Antibody mutations against a Nonlabens prophage protein

A loop tyrosine, with an isoleucine beside it, is the landmark of this site on a prophage protein from Nonlabens. The site also includes an arginine-bearing loop and a helical stretch that mixes hydrophobic and charged side chains. All structures and outcomes here are computed predictions, with no affinity measured.

Target: MRNPLKRLACSITGHQMEISHVVNDRVNEMCCKKCNKQVTNNIYGETVPLNDLYTRINRSLGQLARKKQQQRPRVAISKAKAA

Starting antibody Fv: VH: QVQLVQSGAEVKKPGSSVKVSCKASGGSFHHRGLGWVRQAPGQGLEWVGSVIIRYGRTNYARKFQGRVTITADKSSNIAYMELTSLRFEDTAVYYCARLLVFPGGSPEDFYVFIVDVWGQGTTVTVSS VL: QSALTQPPSASGSPGQSVTISCTGTYNDIEDFNFVSWYQQHAGKVPKLMIFEDLPLNSGVPDRFSGSKSGNTASLTVSGLQAEDEADYYCSSYDLSSGELVFGGGTKLTVL

Here is the predicted structure of the unmutated complex.
């Protein structure tokens, strides 16, 4: 459970946001280390609350990002054989 | 509460063009995607295409490539779908759709996942 | 090119549960993702009901639930009521084409 007094203090003094999870090259999840506020970013780069919808979306985006990395081209192997 | 209001019904001849408008009220398009979905009489839903209004990026279903143009006027909150070279099978209700769009890992990847608001539909009838 | 297969019809009596399936043809089950469910009453516009297992539209009754296993997503309507009689469409995003793909629809009849 988040601390309401720490949340109010952060609204006055600013949040200390740290990346809590890297979803893909364009999307991160972040957590304030003072008040534990959790946020992510939308398609426009805006900070939005990390709610159930974004949690579900970000999980799927992360799975897709991992799959794309595993499908890297095999060009380096082909070049070595040609040389 | 966002509502999508579309232009009125159209009766067109084969070979002509139609341009359907969609205006958002109670909100704005420019931070969302806008798409078009059609439904022929007694048939299911069929994707036509989309525009990501802030970036002007379009995606057209392969079936409509070359015949459809989707545009948006950010200042008026009005989007348009124009379909050319109309055929009898283009007879359908055309729905304007607000899209929740999410980024992929690369700058060119825009995922379209959810239609959260539907317009009332515009009936386009193609007959001789 | 991906396709989503739904049974063309389903039926149940008031108070029963009915499950509508939506089956994709993806080679990798991780590509079958971002499933949404839409309800369309006769002569009306479609309405978003469920994204995956989340009710995203206000006023969606608790008796509507979504799930997914492998290449099959399911919409379950429990405690079936007369007003649930409608057409139901699933959708998914096709990464290869960049298109939103709809299932063929299921006509739910309340007996």
């Amino acid at each position: 459970m988040r601390n309401p007094l720490k949340r109010l203090a952060c609204s006055i003094t600013g949040h200390q946001m740290e990346i809590s999870h890297v979803v893909n090259d364009r999307v991160n999840e972040m957590c304030c280390k003072k008040c534990n506020k959790q946020v992510t970013n939308n398609i426009y780069g805006e900070t939005v609350p990390l709610n159930d919808l974004y949690t579900r979306i970000n999980r799927s985006l992360g799975q897709l990002a991992r799959k794309k990395q595993q499908q890297r081209p095999r060009v380096a192997i082909s070049k070595a054989k040609a040389a | 509460q966002v509502q999508l209001v579309q232009s009125g019904a159209e009766v067109k001849k084969p070979g002509s063009s139609v341009k359907v408008s969609c205006k958002a009220s109670g909100g704005s398009f420019h931070h969302r995607g806008l798409g078009w979905v059609r439904q022929a009489p007694g048939q299911g839903l069929e994707w036509v295409g989309s525009v990501i209004i802030r970036y002007g990026r379009t995606n057209y279903a392969r079936k409509f490539q070359g015949r459809v143009t989707i545009t948006a006027d950010k200042s008026s909150n009005i989007a348009y779908m124009e379909l050319t070279s109309l055929r009898f099978e283009d007879t359908a209700v055309y729905y304007c759709a607000r899209l929740l769009v999410f980024p992929g890992g690369s700058p060119e990847d825009f995922y379209v996942f959810i239609v959260d608001v539907w317009g009332q539909g515009t009936t386009v009838t193609v007959s001789s | 090119q991906s396709a989503l297969t739904q049974p063309p019809s389903a039926s149940g009596s008031p108070g029963q549960s009915v499950t509508i399936s939506c089956t994709g043809t993806y080679n990798d089950i991780e590509d079958f993702n971002f499933v949404s469910w839409y309800q369309q009453h006769a002569g009306k516009v479609p309405k978003l009901m469920i994204f995956e297992d989340l009710p995203l539209n206000s006023g969606v009754p608790d008796r509507f639930s979504g799930s997914k296993s492998g290449n099959t997503a399911s919409l379950t309507v429990s405690g079936l009521q007369a007003e649930d009689e409608a057409d139901y469409y699933c959708s998914s995003y096709d990464l290869s084409s960049g298109e939103l793909v709809f299932g063929g629809g299921t006509k739910l009849t309340v007996l």

Numbering is sequential along each chain. Antibody residues are marked heavy or light, and all others belong to the target. The baseline is the best design so far.

Trial 1 changes G to Y at heavy position 104, where the CDR-H3 glycine only grazes N24 and R26. The predicted effect is reduced target engagement. The tyrosine packs against L64, but heavy S106 loses its backbone hydrogen bond to R26, suggesting that bulk here disturbs the loop.

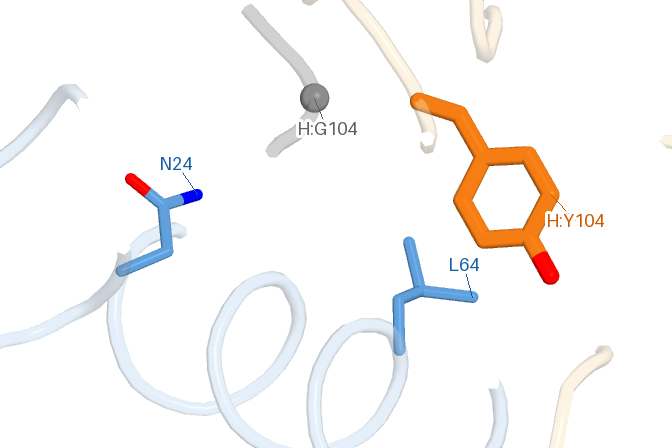
G to Y at heavy position 104 near N24 and L64, with the old side chain gray, the new one orange and target residues blue. The close-ups each come from a single predicted structure, whose polar contacts are dashed; the text follows the consensus of the predictions, so the two can differ.

Trial 2 changes D to L at light position 31, which forms a salt bridge with K67. Checked in silico, it looks like an upgrade and becomes the baseline. The leucine packs against K67, whose side chain is largely hydrocarbon. Elsewhere, heavy G104 and S106 gain hydrogen bonds to N24 and D25, and heavy D109 pairs with R26, though some other contacts go. The benefit may come from this resettling more than from leucine itself.

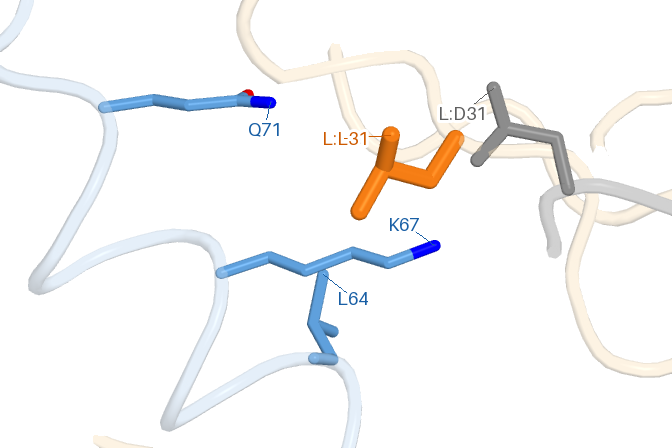
D to L at light position 31, with L64, K67 and Q71.

Trial 3 changes F to Y at heavy position 102, P to I at heavy 103 and L to K at light 95. Heavy F102 packs against L53, Y54 and I57, heavy P103 against V27, N42 and I43, and light L95 against L64. The variant is likely to bind far less avidly than the baseline. No reliable pose emerges. Adding polarity to hydrophobic contacts or freeing the proline's backbone could each be responsible.

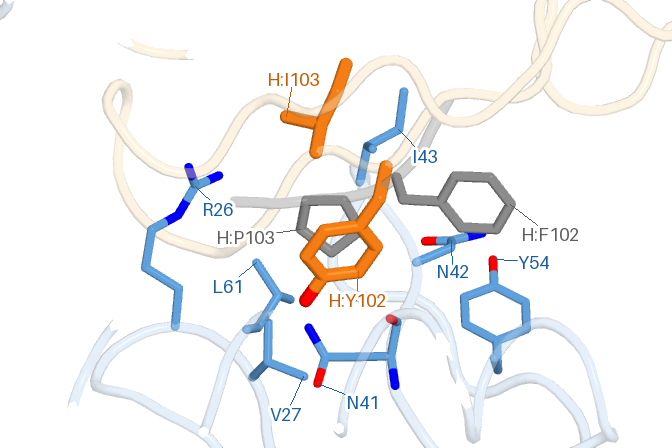
The mutations at heavy 102 and 103, overlaid on the baseline pose near V27, I43 and Y54.

Trial 4 changes G to N at heavy position 104, Y to R at heavy 111 and L to M at light 54. The glycine's backbone bonds to N24, the tyrosine rests on I43, and the leucine covers D52, L53 and R56. In silico, affinity declines sharply. The binder cannot be placed with confidence, and the cost cannot be assigned to one mutation.

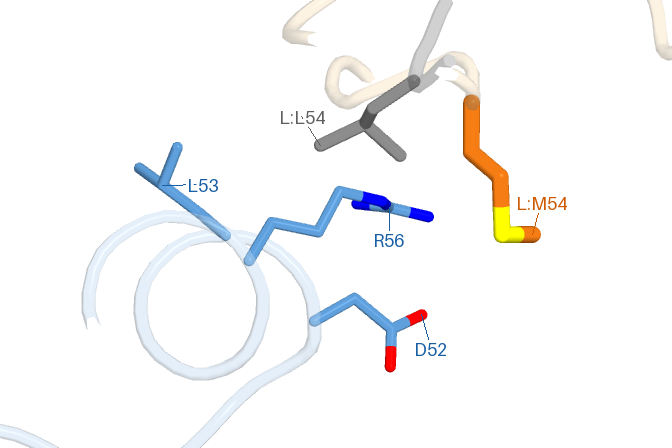
L to M at light position 54, with D52, L53 and R56.

Trial 5 changes G to N at heavy position 104, D to K at heavy 109, I to P at heavy 114 and Y to F at light 26. The glycine bonds to N24 and the aspartate pairs with R26, while the isoleucine brushes L53 and I57 and the tyrosine has no lasting contact. Predicted engagement is greatly reduced, with no dependable pose. Lysine facing R26 could be repulsive, although the backbone changes are also suspects.

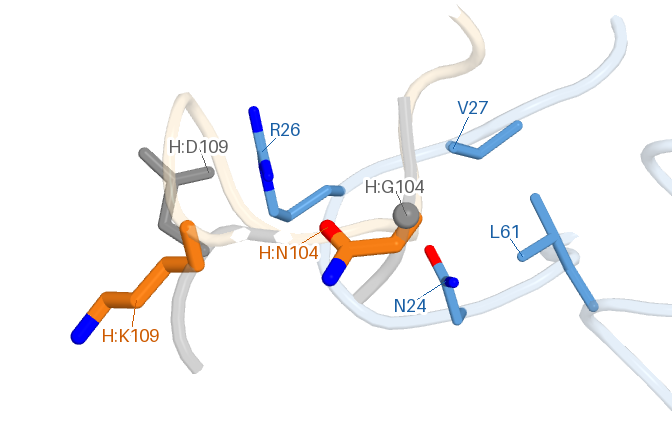
The mutations at heavy 104 and 109, overlaid on the baseline pose near N24 and R26.

Trial 6 changes F to E at heavy position 102, D to S at heavy 109, Y to H at heavy 111 and S to T at light 96. The heavy residues respectively contact the L53, Y54 and I57 patch, R26, and I43, while the serine has no steady partner. In silico, this looks like a major downgrade. The pose is unresolved, plausibly because hydrophobic packing and a salt bridge are given up together.

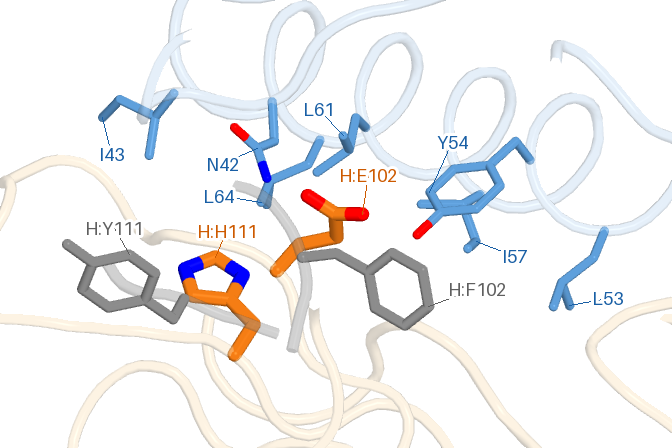
F to E at heavy 102 and Y to H at heavy 111, with I43, L53, Y54 and I57.

Trial 7 changes Y to F at heavy position 55, whose ring lies against Y44. The variant is likely to bind about as well as the baseline, which stays unchanged. Phenylalanine keeps that packing, so the hydroxyl seems dispensable.

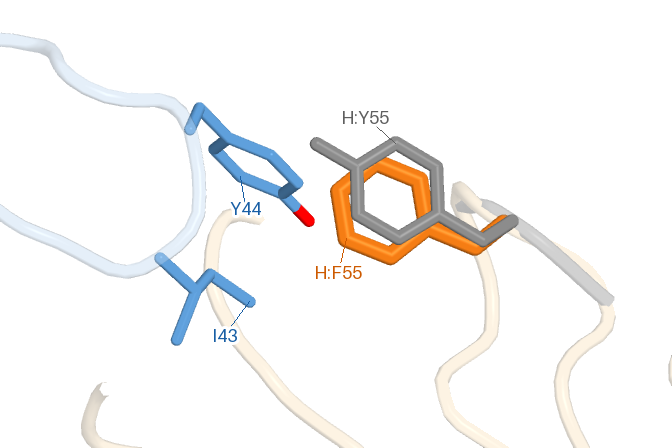
Y to F at heavy position 55, with I43 and Y44.

Trial 8 changes L to D at heavy position 100, D to N at light 28, N to V at light 33 and L to F at light 54. Heavy L100 grazes L53, light D28 has no steady contact, light N33 brushes S60, and light L54 covers D52, L53 and R56. Computed affinity declines. The pose shifts, light F54 packs only against R56, and heavy F102 leaves L53. Poorer coverage of L53 may contribute.

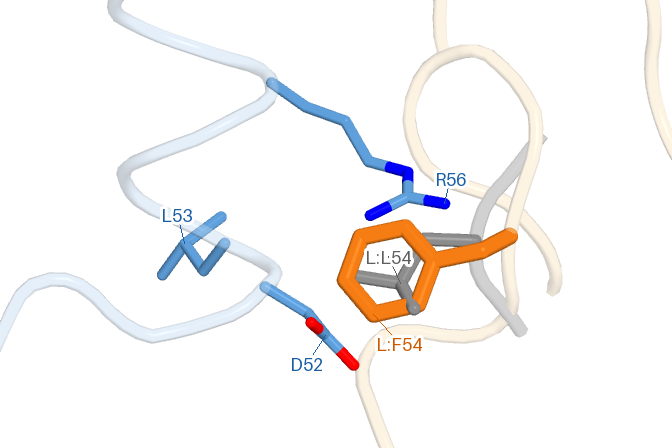
L to F at light position 54, with D52, L53 and R56.

Trial 9 changes L to E at heavy position 100, at the edge of L53. Predicted engagement is reduced. The glutamate finds no steady partner, the pose moves, and heavy H31 loses a hydrogen bond to E46. An unpartnered charge beside a hydrophobic patch is probably costly.

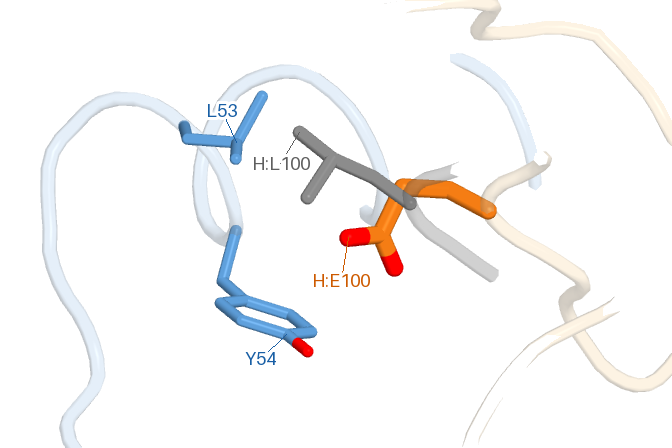
L to E at heavy position 100, with L53 and Y54.

Trial 10 changes R to E at heavy position 32, S to N at heavy 106, F to Y at light 34 and L to V at light 54. The arginine grazes Y44, and the serine bonds to D25 and packs against R26. The phenylalanine covers I57, S60 and L61, and the leucine covers D52, L53 and R56. The computational check suggests a downgrade. In a shifted pose, heavy N106 and light Y34 hardly reach the target, and light V54 trades packing for a backbone bond to R56. The combined losses probably outweigh the gains.

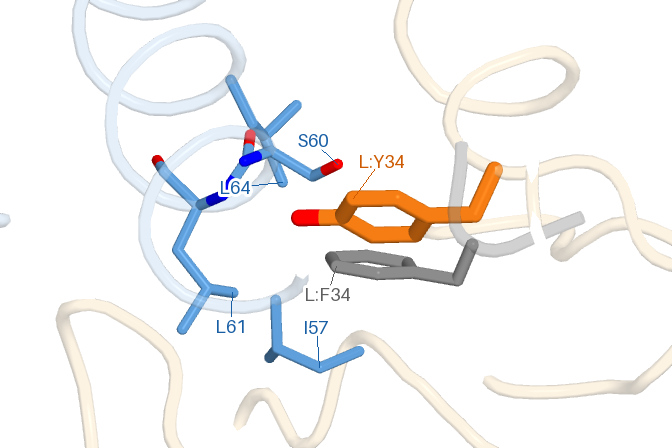
F to Y at light position 34, with I57, S60, L61 and L64.

Trial 11 changes F to V at heavy position 102, S to G at heavy 106 and V to I at heavy 112. The phenylalanine covers L53, Y54 and I57, the serine engages D25 and R26, and the valine brushes I57. Binding is likely to be far weaker. The pose shifts, with heavy V102 reaching I57 and L61 but not Y54. Bonds to D25, N24 and E46 disappear, as does heavy H31's packing on Y44, so the damage appears widespread.

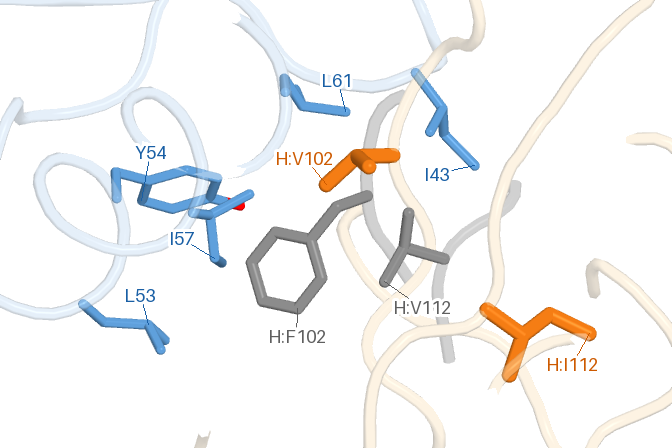
F to V at heavy 102 and V to I at heavy 112, with L53, Y54, I57 and L61.

Trial 12 changes L to F at heavy position 100, which is in slight contact with L53. In silico, affinity declines. The ring does pack against L53, but heavy P103 leaves N42 and heavy D109 loses its salt bridge with R26. The local gain seems to be paid for further along the loop.

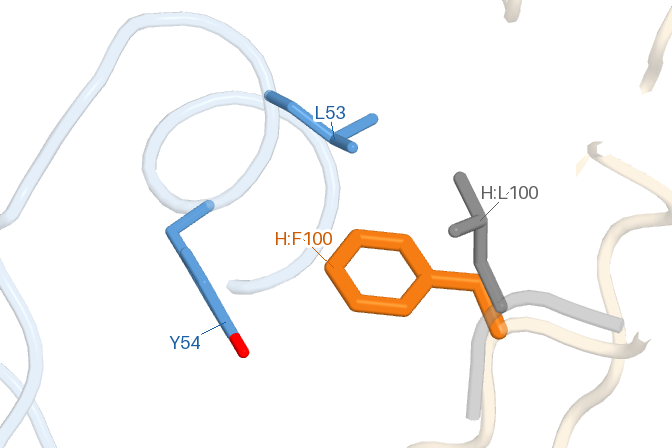
L to F at heavy position 100, with L53 and Y54.

Trial 13 changes F to D at heavy position 110, F to S at light 34 and Y to L at light 93. Heavy F110 rests on L61, light F34 covers I57, S60 and L61, and light Y93 has no steady contact. Predicted engagement improves, and all three mutations enter the baseline. The pose shifts so that heavy D110 pairs with R26 and packs against I43, while light L93 meets L64. Light S34 only skims S60, but heavy F102 now reaches L61. The new charge pair and repacking may together repay the loss of the rings.

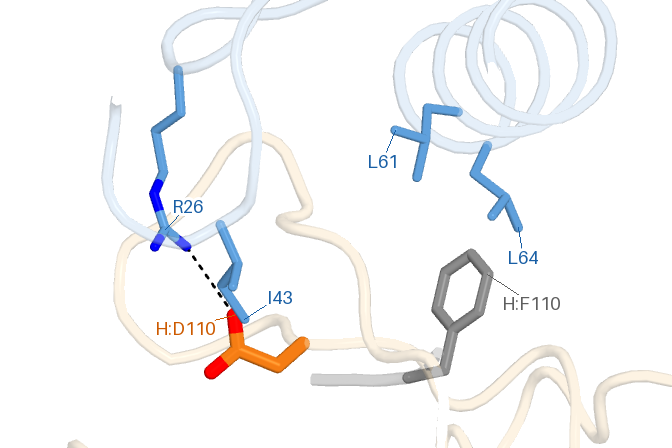
F to D at heavy position 110, with R26, I43, L61 and L64.

Trial 14 changes G to P at heavy position 105, which lightly touches N24, D25 and R26. Checked in silico, it looks like a large downgrade. Proline's own contacts remain slight, but the pose moves, and light F51 and E52 lose their packing on L53 and R56, respectively. Proline probably restricts a backbone shape that glycine allows.

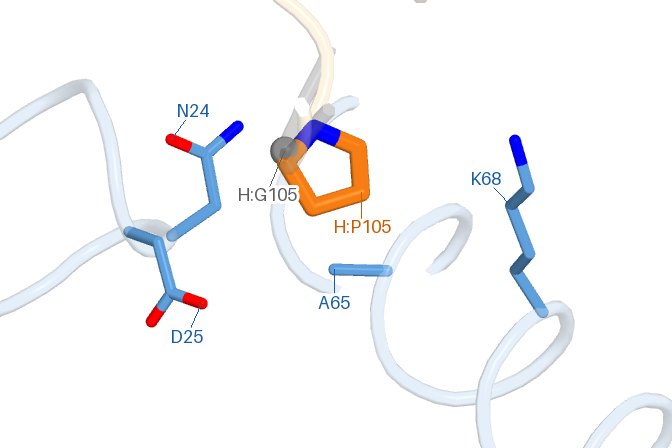
G to P at heavy position 105, with N24, D25, A65 and K68.

Trial 15 changes P to L at heavy position 103, G to P at heavy 104 and E to R at light 52. The proline's backbone bonds to N24, and it packs against R26, V27 and I43. The glycine grazes N24 and R26, while the glutamate lies against R56 and pairs with R59. The variant is likely to bind much less avidly. No trustworthy pose remains, which could reflect a reshaped loop, repulsion between arginines, or both.

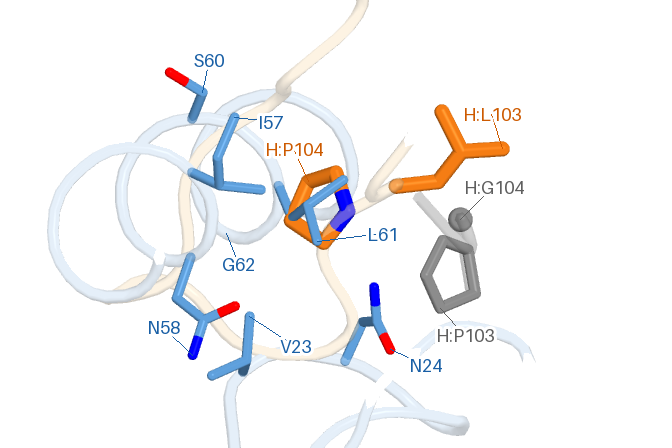
The mutations at heavy 103 and 104, overlaid on the baseline pose near N24, I57 and L61.

Trial 16 changes R to H at heavy position 32, Y to F at heavy 55, L to E at heavy 100 and L to D at light 31. The old contacts are all slight: respectively Y44, I43, L53, and Q63 with K67. In silico, affinity improves, and this becomes the baseline. Heavy H32 makes a backbone bond to Y44, heavy F55 packs against Y44, heavy E100 bonds to Y54, and light D31 regains its salt bridge with K67. The last two mutations had looked unfavorable earlier, so the pose reached in trial 13 may suit them better, though none of the four is isolated here.

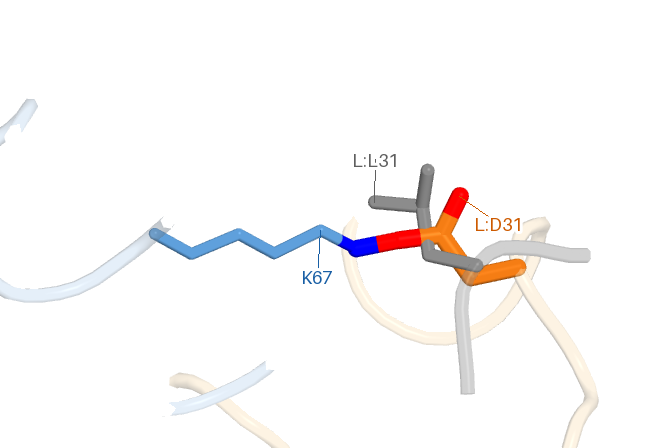
L to D at light position 31, with K67.

The trial 16 design is the best overall, with a confidently modelled interface and predicted binding far better than the start's. It carries heavy H32, F55, E100 and D110, and light S34 and L93.

Final design: VH: QVQLVQSGAEVKKPGSSVKVSCKASGGSFHHHGLGWVRQAPGQGLEWVGSVIIRFGRTNYARKFQGRVTITADKSSNIAYMELTSLRFEDTAVYYCARLEVFPGGSPEDDYVFIVDVWGQGTTVTVSS VL: QSALTQPPSASGSPGQSVTISCTGTYNDIEDFNSVSWYQQHAGKVPKLMIFEDLPLNSGVPDRFSGSKSGNTASLTVSGLQAEDEADYYCSSLDLSSGELVFGGGTKLTVL

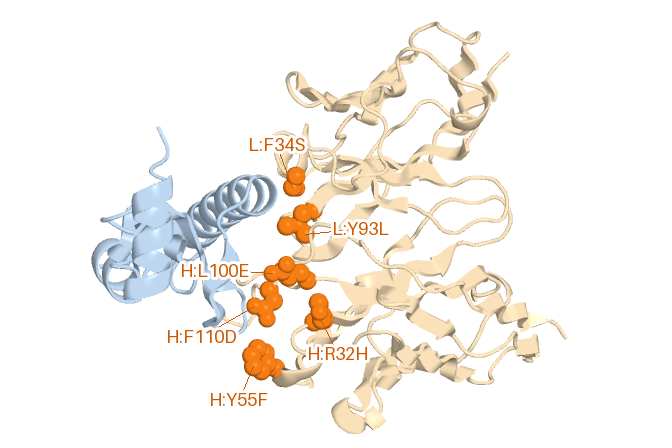
The final complex, with the target pale blue, the binder pale orange and side chains that differ from the start as orange spheres.

The predictions favor hydrophobic cover along the target's helical face: aromatic heavy F102, Y111 and F113 over Y54, I57, L61 and L64, light F51, L54 and L56 around L53, and light L95 on L64. At Y44 they favor ring packing from heavy H31 and either aromatic residue tried at heavy 55. Acids suit the surrounding positive charges, with heavy D110 at R26, heavy D109 at K68, and light E52 and D53 at R56. Light 31 and heavy 100 depend on context, and an acid there seems best judged by the partners its pose offers.

The predictions also favor keeping the proline and glycines at heavy 103 to 105, where the backbone meets N24 and R26. They argue against adding bulk or rigidity to those glycines and, less certainly because the mutations came in groups, against replacing heavy F102 or light L54 or pointing positive charges at the target's arginines.